# An antibody Fv against a bacterial DUF488 protein

A histidine at the end of a helical stretch is the landmark of this site on a bacterial DUF488 domain-containing protein. The helix leading up to it mixes aliphatic and polar side chains, and an arginine-rich loop lies alongside. Every structure and outcome here is predicted, and none rests on a binding measurement.

Target sequence: MTVRIVRLGTPRAADEGLRVGTVRRPPRGVPKSEFASRDFYDVWYPALSPSPELVAQALHATDEKQWRAFVRHFRKEMAEPDASRTLDLLAALSHQTNFSVGCYCEDEARCHRSVLRELLAERGAVID

Starting Fv: VH: QVQLVQSGAEVKKPGSSVKVSCKASGGTSTHLLIHWVRQAPGQGLEWMGIIISKYDTVYYNQRFKGRVTITADESTSTAYMELSSLRSEDTAVYYCARNGEDSDNPLIFHVWGQGTLVTVSS VL: DIVMTQTPLSLSVTPGQPASISCRSSQSIDSFELGYGLHWYLQKPGQSPQLLIYEISNRASGVPDRFSGSGSGTDFTLKISRVEAEDVGVYYCMQFSKGLATFGQGTKLEIK

Here is the predicted structure of the unmutated complex.
Amino acid sequence: MTVRIVRLGTPRAADEGLRVGTVRRPPRGVPKSEFASRDFYDVWYPALSPSPELVAQALHATDEKQWRAFVRHFRKEMAEPDASRTLDLLAALSHQTNFSVGCYCEDEARCHRSVLRELLAERGAVID
Amino acid sequence: QVQLVQSGAEVKKPGSSVKVSCKASGGTSTHLLIHWVRQAPGQGLEWMGIIISKYDTVYYNQRFKGRVTITADESTSTAYMELSSLRSEDTAVYYCARNGEDSDNPLIFHVWGQGTLVTVSS
Amino acid sequence: DIVMTQTPLSLSVTPGQPASISCRSSQSIDSFELGYGLHWYLQKPGQSPQLLIYEISNRASGVPDRFSGSGSGTDFTLKISRVEAEDVGVYYCMQFSKGLATFGQGTKLEIK
């Protein structure tokens, strides 16, 4: 059993399981009834996404130093009790069932899902 | 409702500096996310930069980098924009702006200050 | 930098008639990512700009339904189905991407 880190809107793996959208916003221009059928997500979970302030920082991050500042701040947001406990839960569930978490960005290395991958790995998650 | 109230008009000589304030009131957060935009007489709008006080982070339009300093004081809910080495071309109305508290898009200017006219003349 | 080009730059309209303003970007600005999108502001005479349409087609609070926005890719349109006297002012489109906000030149709307 494993958790995958995916780009929302990409085709599902055959055994992916539940796709969790860890994004602050639903996909623009897509009716709610089509979120799952167009491979965006099955469940919306914005608590594991950056705050608006941190989104603004990420959109202005143009060099490695600025990106590392974003990562540091996002890790601090994810250390708050509700987010941290949710990450603990997801890491434990990765041993019991298949599921995925994801965001929209094309490049994982410049998206908060890369930080979620690290946070889940640190908690002993089974990551594909 | 968040409101933005700016400092009053200023008349400055070339080569000097100006510091415009923008006080936020009526919001639920002590953190400031404030954009600055200017408008020369009879001209369009020009974005100058953003401050994100929660993370002590400022980004500038490269056209102003080196002459503009944007700061914030969370204790007074006030952002500041300082423009140095003033020239006659810097004569403009300077606005502060921000997203609405219910908006998840920090780059939409839902709330605007009333504007501050800065006149640079000898 | 993404250049935003508005047409026309000036518009004179008889009250009750429709109006249409075009905004063209030098690069595509469609995205599912937060922070992309095309927004419209109205600056009435002597006032600060005010948000009219956000994220292409959403009306801001208090904006009458005679205003509508549409478009994708590089081509965007603001429409006013029936112009009223209170609609006079300068209309600006704006995009924000790659750490920079850029505005169109503005379209001045006047009543004939």

Numbering is sequential along each chain and follows no antibody scheme. Binder residues are marked VH or VL, and unmarked residues belong to the target.

At the outset, CDR-H2 lies along the helix from Glu53 to His60, while CDR-H3 touches Pro52, Val55, Ala56 and Leu59. CDR-L1, CDR-L2 and VH Asp104 meet the loop carrying Arg24, Arg25 and Arg28. Each trial mutates the best design so far, called the parent, and is compared with it.

## CDR-H2 and the VL loops facing the arginines

Trial 1 combines VH T57V + VL L34D, and the modelled interaction gets stronger. The valine, similar in shape to threonine, trades a hydrogen bond to Gln57 for packing against it. VL Leu34 lay against Arg25 and Val55, whereas the aspartate finds no steady partner. A negative charge near the basic loop may help, but the contacts do not explain the gain or say which mutation supplies it. Both are carried forward.

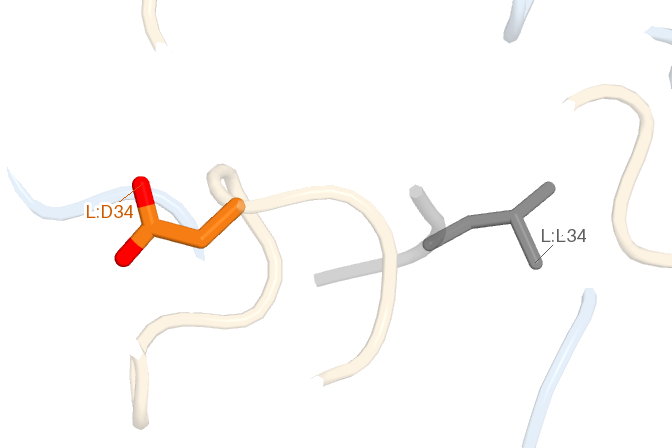
VL L34D, with the old binder laid onto the new pose, the old side chain gray and the new one orange; target residues, blue in close-ups, are too distant to be drawn here. In every panel, a dashed line is a polar contact in that particular model; only those that persist from model to model count as bonds in the text.

In trial 2, VL D30Q leaves the modelled interaction about the same. The aspartate had a backbone hydrogen bond with Arg28, and the glutamine makes no lasting contact. VH Asp104 also slips off Arg25, and VH Leu107 off Leu59. These contacts seem to count for little here, and the parent stays.

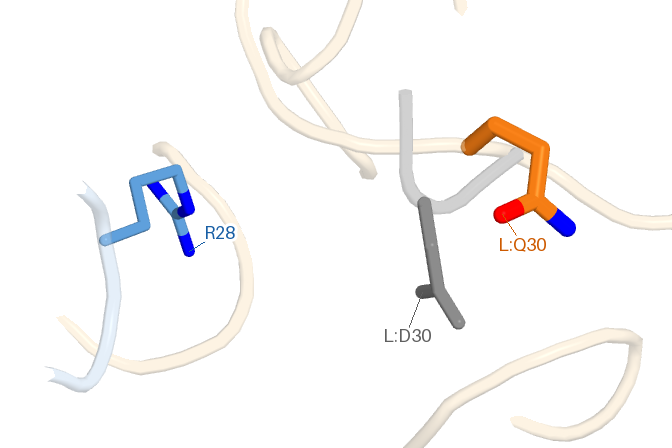
VL D30Q beside target Arg28.

Trial 3 makes VH Y59W, which weakens the modelled interaction. Like the tyrosine, the tryptophan rests against Gln57 and His60. It adds a hydrogen bond to the His60 backbone, and VL Gly99 also bonds to that residue. However, it gives up Gln66, while VH Ile52, VH Lys54 and VH Pro106 lose contact with Gln57, Glu53 and Val55, respectively. The larger ring probably disturbs the fit along the helix, and the tyrosine is retained.

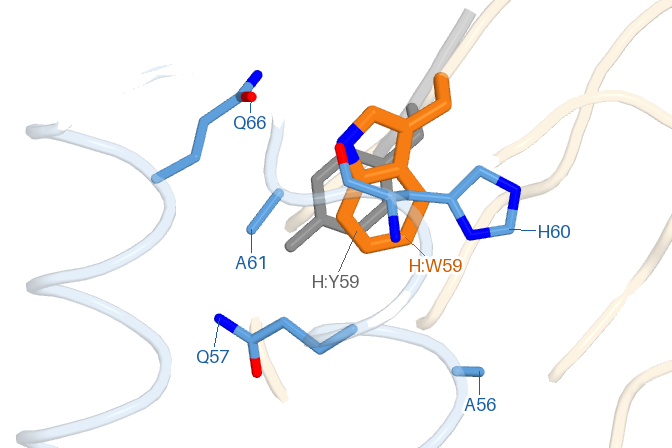
VH Y59W with target Gln57, His60 and Gln66.

With VH Y55H + VL E55Q in trial 4, the modelled interaction gets weaker. The histidine still sits among Glu53, Leu54 and His73 but lacks the tyrosine's hydrogen bond to Glu77. The neutral glutamine only grazes Arg25, where the glutamate formed a salt bridge. Either loss could be responsible, and a new bond from VL Glu33 to the Glu106 backbone does not compensate. Neither mutation is kept.

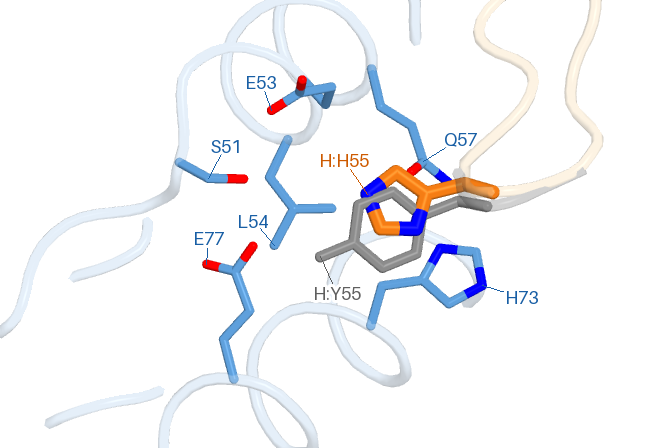
VH Y55H among target Glu53, Leu54, His73 and Glu77.

## Around Pro52 and Val55

Trial 5, VH P106L, strengthens the modelled interaction. The proline covered Pro52, Val55 and Ala56, and the leucine settles against Pro52 and Glu53. Meanwhile, VH Leu33 and VH Ile52 release Glu53, and VH Asp104 exchanges packing against Arg25 for a backbone hydrogen bond with Arg24. A longer side chain on a less constrained backbone may fit the start of the helix better. This design becomes the parent.

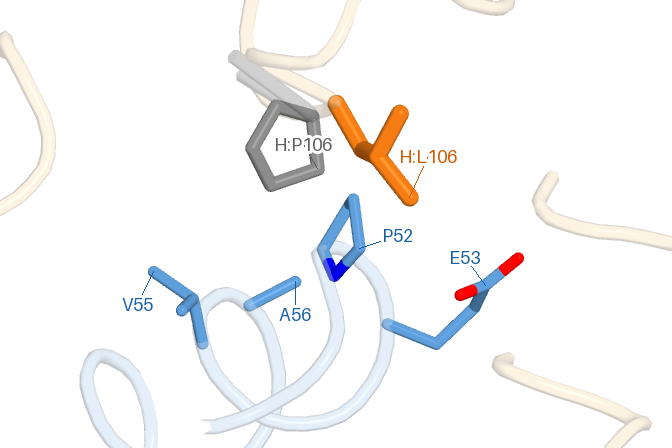
VH P106L with target Pro52, Glu53, Val55 and Ala56.

VL G35L follows in trial 6, and the modelled interaction grows stronger. The glycine scarcely reached Arg25 and Arg28, while the leucine lies against both Arg25 and Val55, plausibly filling space between loop and helix. VL Phe32 leaves Phe40 and gains Val55 and Ala58, and VH Ile52 regains Glu53. The improvement comes even though VH Asp104 loses its salt bridge and backbone hydrogen bond with Arg24. The leucine is kept.

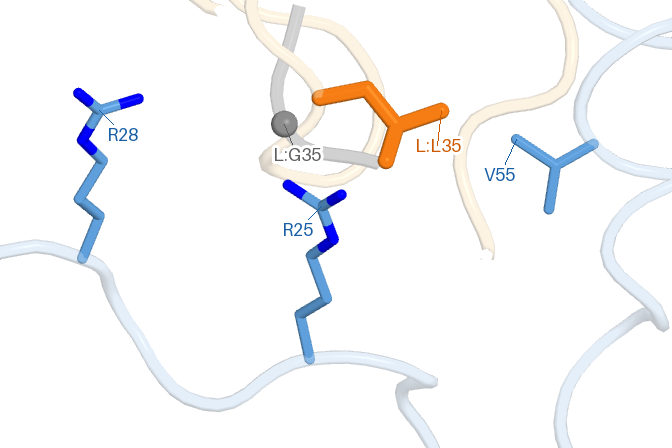
VL G35L with target Arg25, Arg28 and Val55.

Trial 7 pairs VL D34G + VL L35G and gives a weaker modelled interaction. In the current parent, VL Asp34 is well engaged: it touches Arg25 and Tyr104 and makes backbone-mediated hydrogen bonds with Arg25 and Arg28. The glycines merely brush those arginines, and VL Phe32 comes away from Val55, Ala58 and Leu59, although VH Asp104 recovers its bonds to Arg24. Undoing trial 6 probably explains some of the loss, so the aspartate's own share is uncertain. The parent stands.

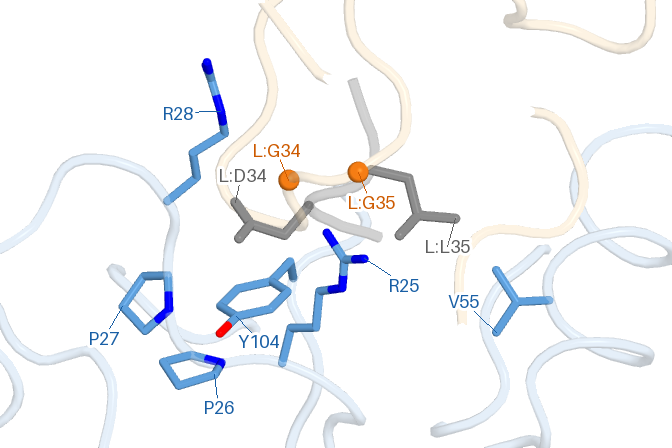
VL D34G + VL L35G near target Arg25, Arg28, Val55 and Tyr104.

## The CDR3 loops along the helix

In trial 8, VH L107D + VL A101P makes the modelled interaction stronger. The leucine's nonpolar contacts with Ala56 and Leu59 give way to a hydrogen bond from the aspartate to His60. The proline presses against His60, where the alanine had no steady contact, and framework residue VH Trp47 joins it. Further off, VL Phe32 reaches Cys105 and VL Glu33 bonds to the Tyr104 backbone. An imidazole can donate a hydrogen bond from its edge while packing with its faces, which may explain why the pair suits it. Both mutations enter the parent, their separate contributions unknown.

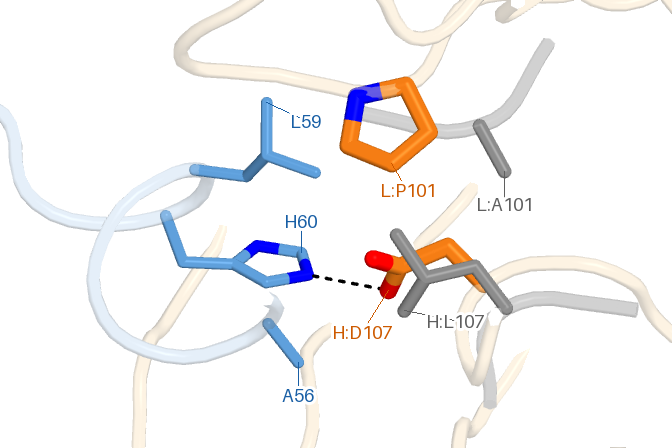
VH L107D + VL A101P with target Ala56, Leu59 and His60.

Trial 9 introduces VH L106M + VL F96S, with little change in the modelled interaction. The methionine keeps the leucine's contacts with Pro52 and Glu53 and adds Ala56. The serine hardly reaches Leu59, whereas the phenylalanine covered Leu59 and His60. VH Trp47 and VH Ile50 also leave His60 as VH Asp107 packs closer to it. The mutations may each be neutral or may offset one another, and neither is adopted.

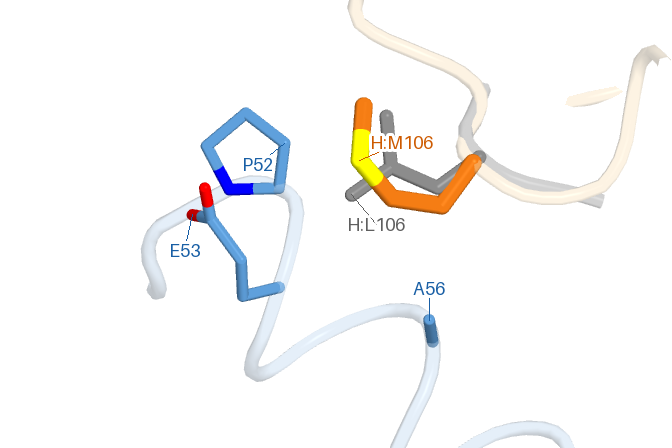
VH L106M beside target Pro52, Glu53 and Ala56.

For VH D107S + VL E33D, trial 10, the modelled interaction comes out weaker. The serine loses the hydrogen bond to His60 and only skims Leu59. The shorter acid at VL 33 keeps its bonds to the Tyr104 and Cys105 backbone but no longer packs against Cys105. Its neighbours loosen too, with VL Asp34 losing packing against Arg25 and VL Leu35 against Val55. The cost could arise in either region, and both mutations are dropped.

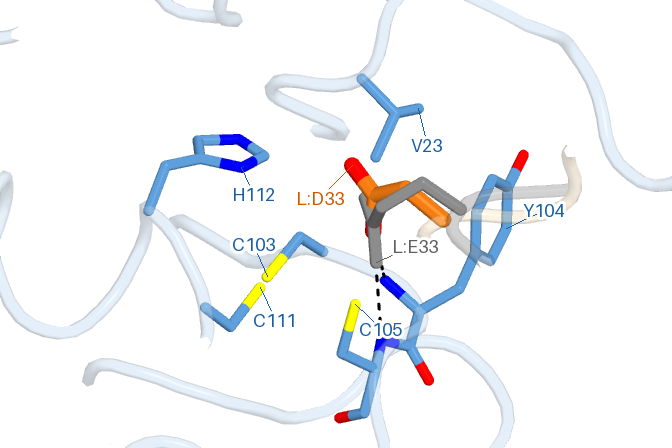
VL E33D with target Cys103, Tyr104, Cys105 and Cys111.

Trial 11 is VL K98R, and the modelled interaction holds roughly steady. Unlike the lysine, which had no settled contact, the arginine leans on Leu59, and VL Gly99 gains a backbone hydrogen bond with His60. VL Phe32 loses Ala58. The added contacts bring no clear net benefit, so the lysine remains.

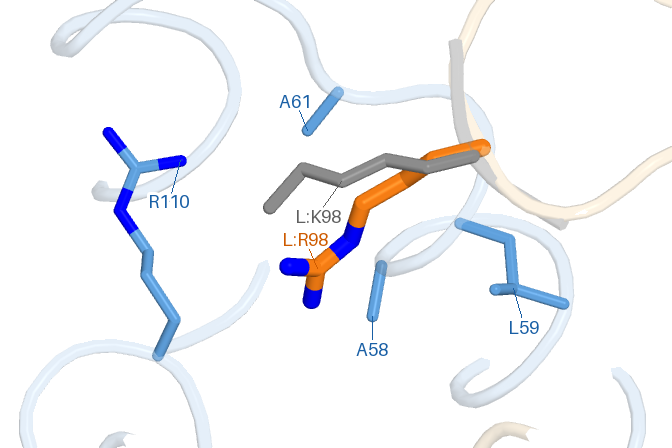
VL K98R near target Ala58, Leu59, Ala61 and Arg110.

VH L106P + VL G99S, in trial 12, weakens the modelled interaction. The proline sits over Val55 and Ala56, abandoning the leucine's hold on Pro52 and Glu53, and VH Lys54 loses its salt bridge to Glu53. At VL 99, serine is as marginal to the interface as glycine. Taken with trial 5, this points to the proline as the likelier cause. The parent is unchanged.

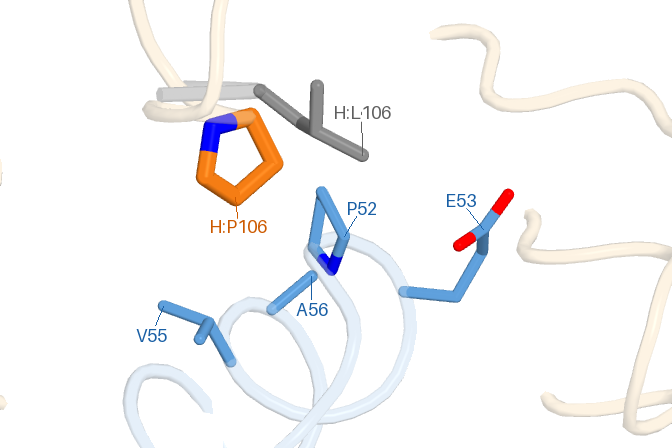
VH L106P with target Pro52, Glu53, Val55 and Ala56.

## The flanks of the site

Trial 13 makes VH Y59L, and the modelled interaction becomes weaker. The leucine keeps His60 and Gln66 but loses the tyrosine's packing and hydrogen bond with Gln57. VH Trp47 and VH Ile50 come off His60, and VH Ile52 off Ala56. Since tryptophan also fared worse, tyrosine seems to have the size and polarity to span this surface without unsettling its neighbours. It stays.

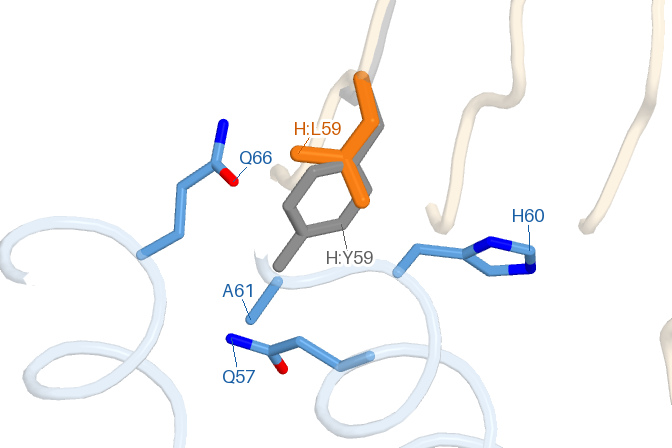
VH Y59L with target Gln57, His60, Ala61 and Gln66.

In trial 14, VL F32Y + VL F96M leaves the modelled interaction essentially level. The tyrosine preserves the ring's contacts with Val55, Ala58, Leu59 and Cys105 and adds a hydrogen bond to the Arg110 backbone. The methionine only grazes Leu59 and His60, where the phenylalanine packed. A gain may be cancelling a loss, or neither may matter much. The pair is not carried forward.

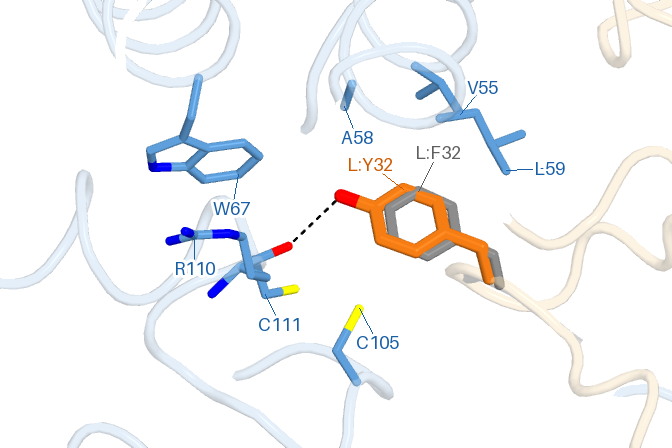
VL F32Y among target Val55, Ala58, Leu59, Cys105 and Arg110.

Trial 15, VL S57G, makes no appreciable difference to the modelled interaction. The serine's hydrogen bond to Arg28 is reduced to a glancing contact, perhaps at little cost because water can satisfy the arginine instead. The parent keeps its serine.

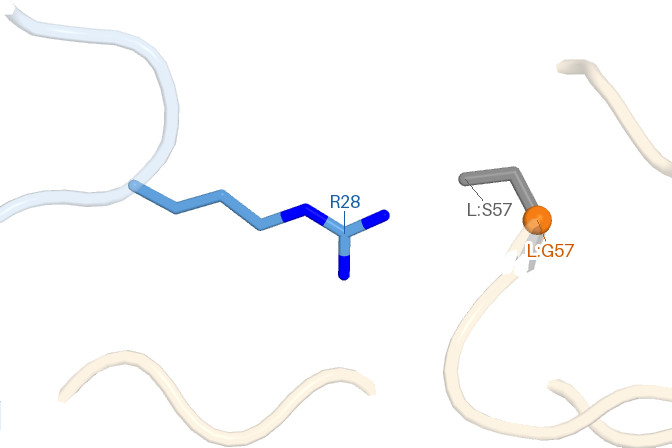
VL S57G beside target Arg28.

## The interface as a whole

The best design is the one from trial 8, carrying VH T57V + P106L + L107D and VL L34D + G35L + A101P. Its modelled interaction is far stronger than that of the starting Fv, and its interface is predicted with confidence.

Final Fv: VH: QVQLVQSGAEVKKPGSSVKVSCKASGGTSTHLLIHWVRQAPGQGLEWMGIIISKYDVVYYNQRFKGRVTITADESTSTAYMELSSLRSEDTAVYYCARNGEDSDNLDIFHVWGQGTLVTVSS VL: DIVMTQTPLSLSVTPGQPASISCRSSQSIDSFEDLYGLHWYLQKPGQSPQLLIYEISNRASGVPDRFSGSGSGTDFTLKISRVEAEDVGVYYCMQFSKGLPTFGQGTKLEIK

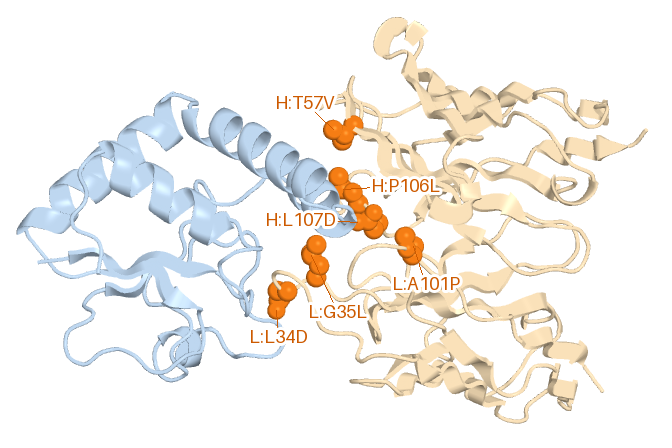
The final complex, with the target pale blue, the binder pale orange and the side chains that differ from the start as orange spheres.

The predictions favor a binder that covers the helix from Pro52 to His60 while holding the adjacent loops. At the start of the helix, they favor a flexible nonpolar side chain at VH 106, where leucine does well and methionine appears tolerable, and a leucine at VL 35 between Arg25 and Val55. Around His60, they favor tyrosine at VH 59 and the combination of VH Asp107 with VL Pro101.

On the less direct evidence of paired mutations, they also favor keeping VH Tyr55 for Glu77, VH Val57 against Gln57, and acids at VL 34 and VL 55 by the arginines. The same holds for the full length of VL Glu33 at Cys105, beside an aromatic ring at VL 32.

The changes to avoid are proline at VH 106, tryptophan or leucine at VH 59, and glycines at VL 34 and VL 35. Contacts from VL 30, VL 57 and VL 98 make little predicted difference, and an extra hydrogen bond appears to be a poor trade when it loosens packing along the helix.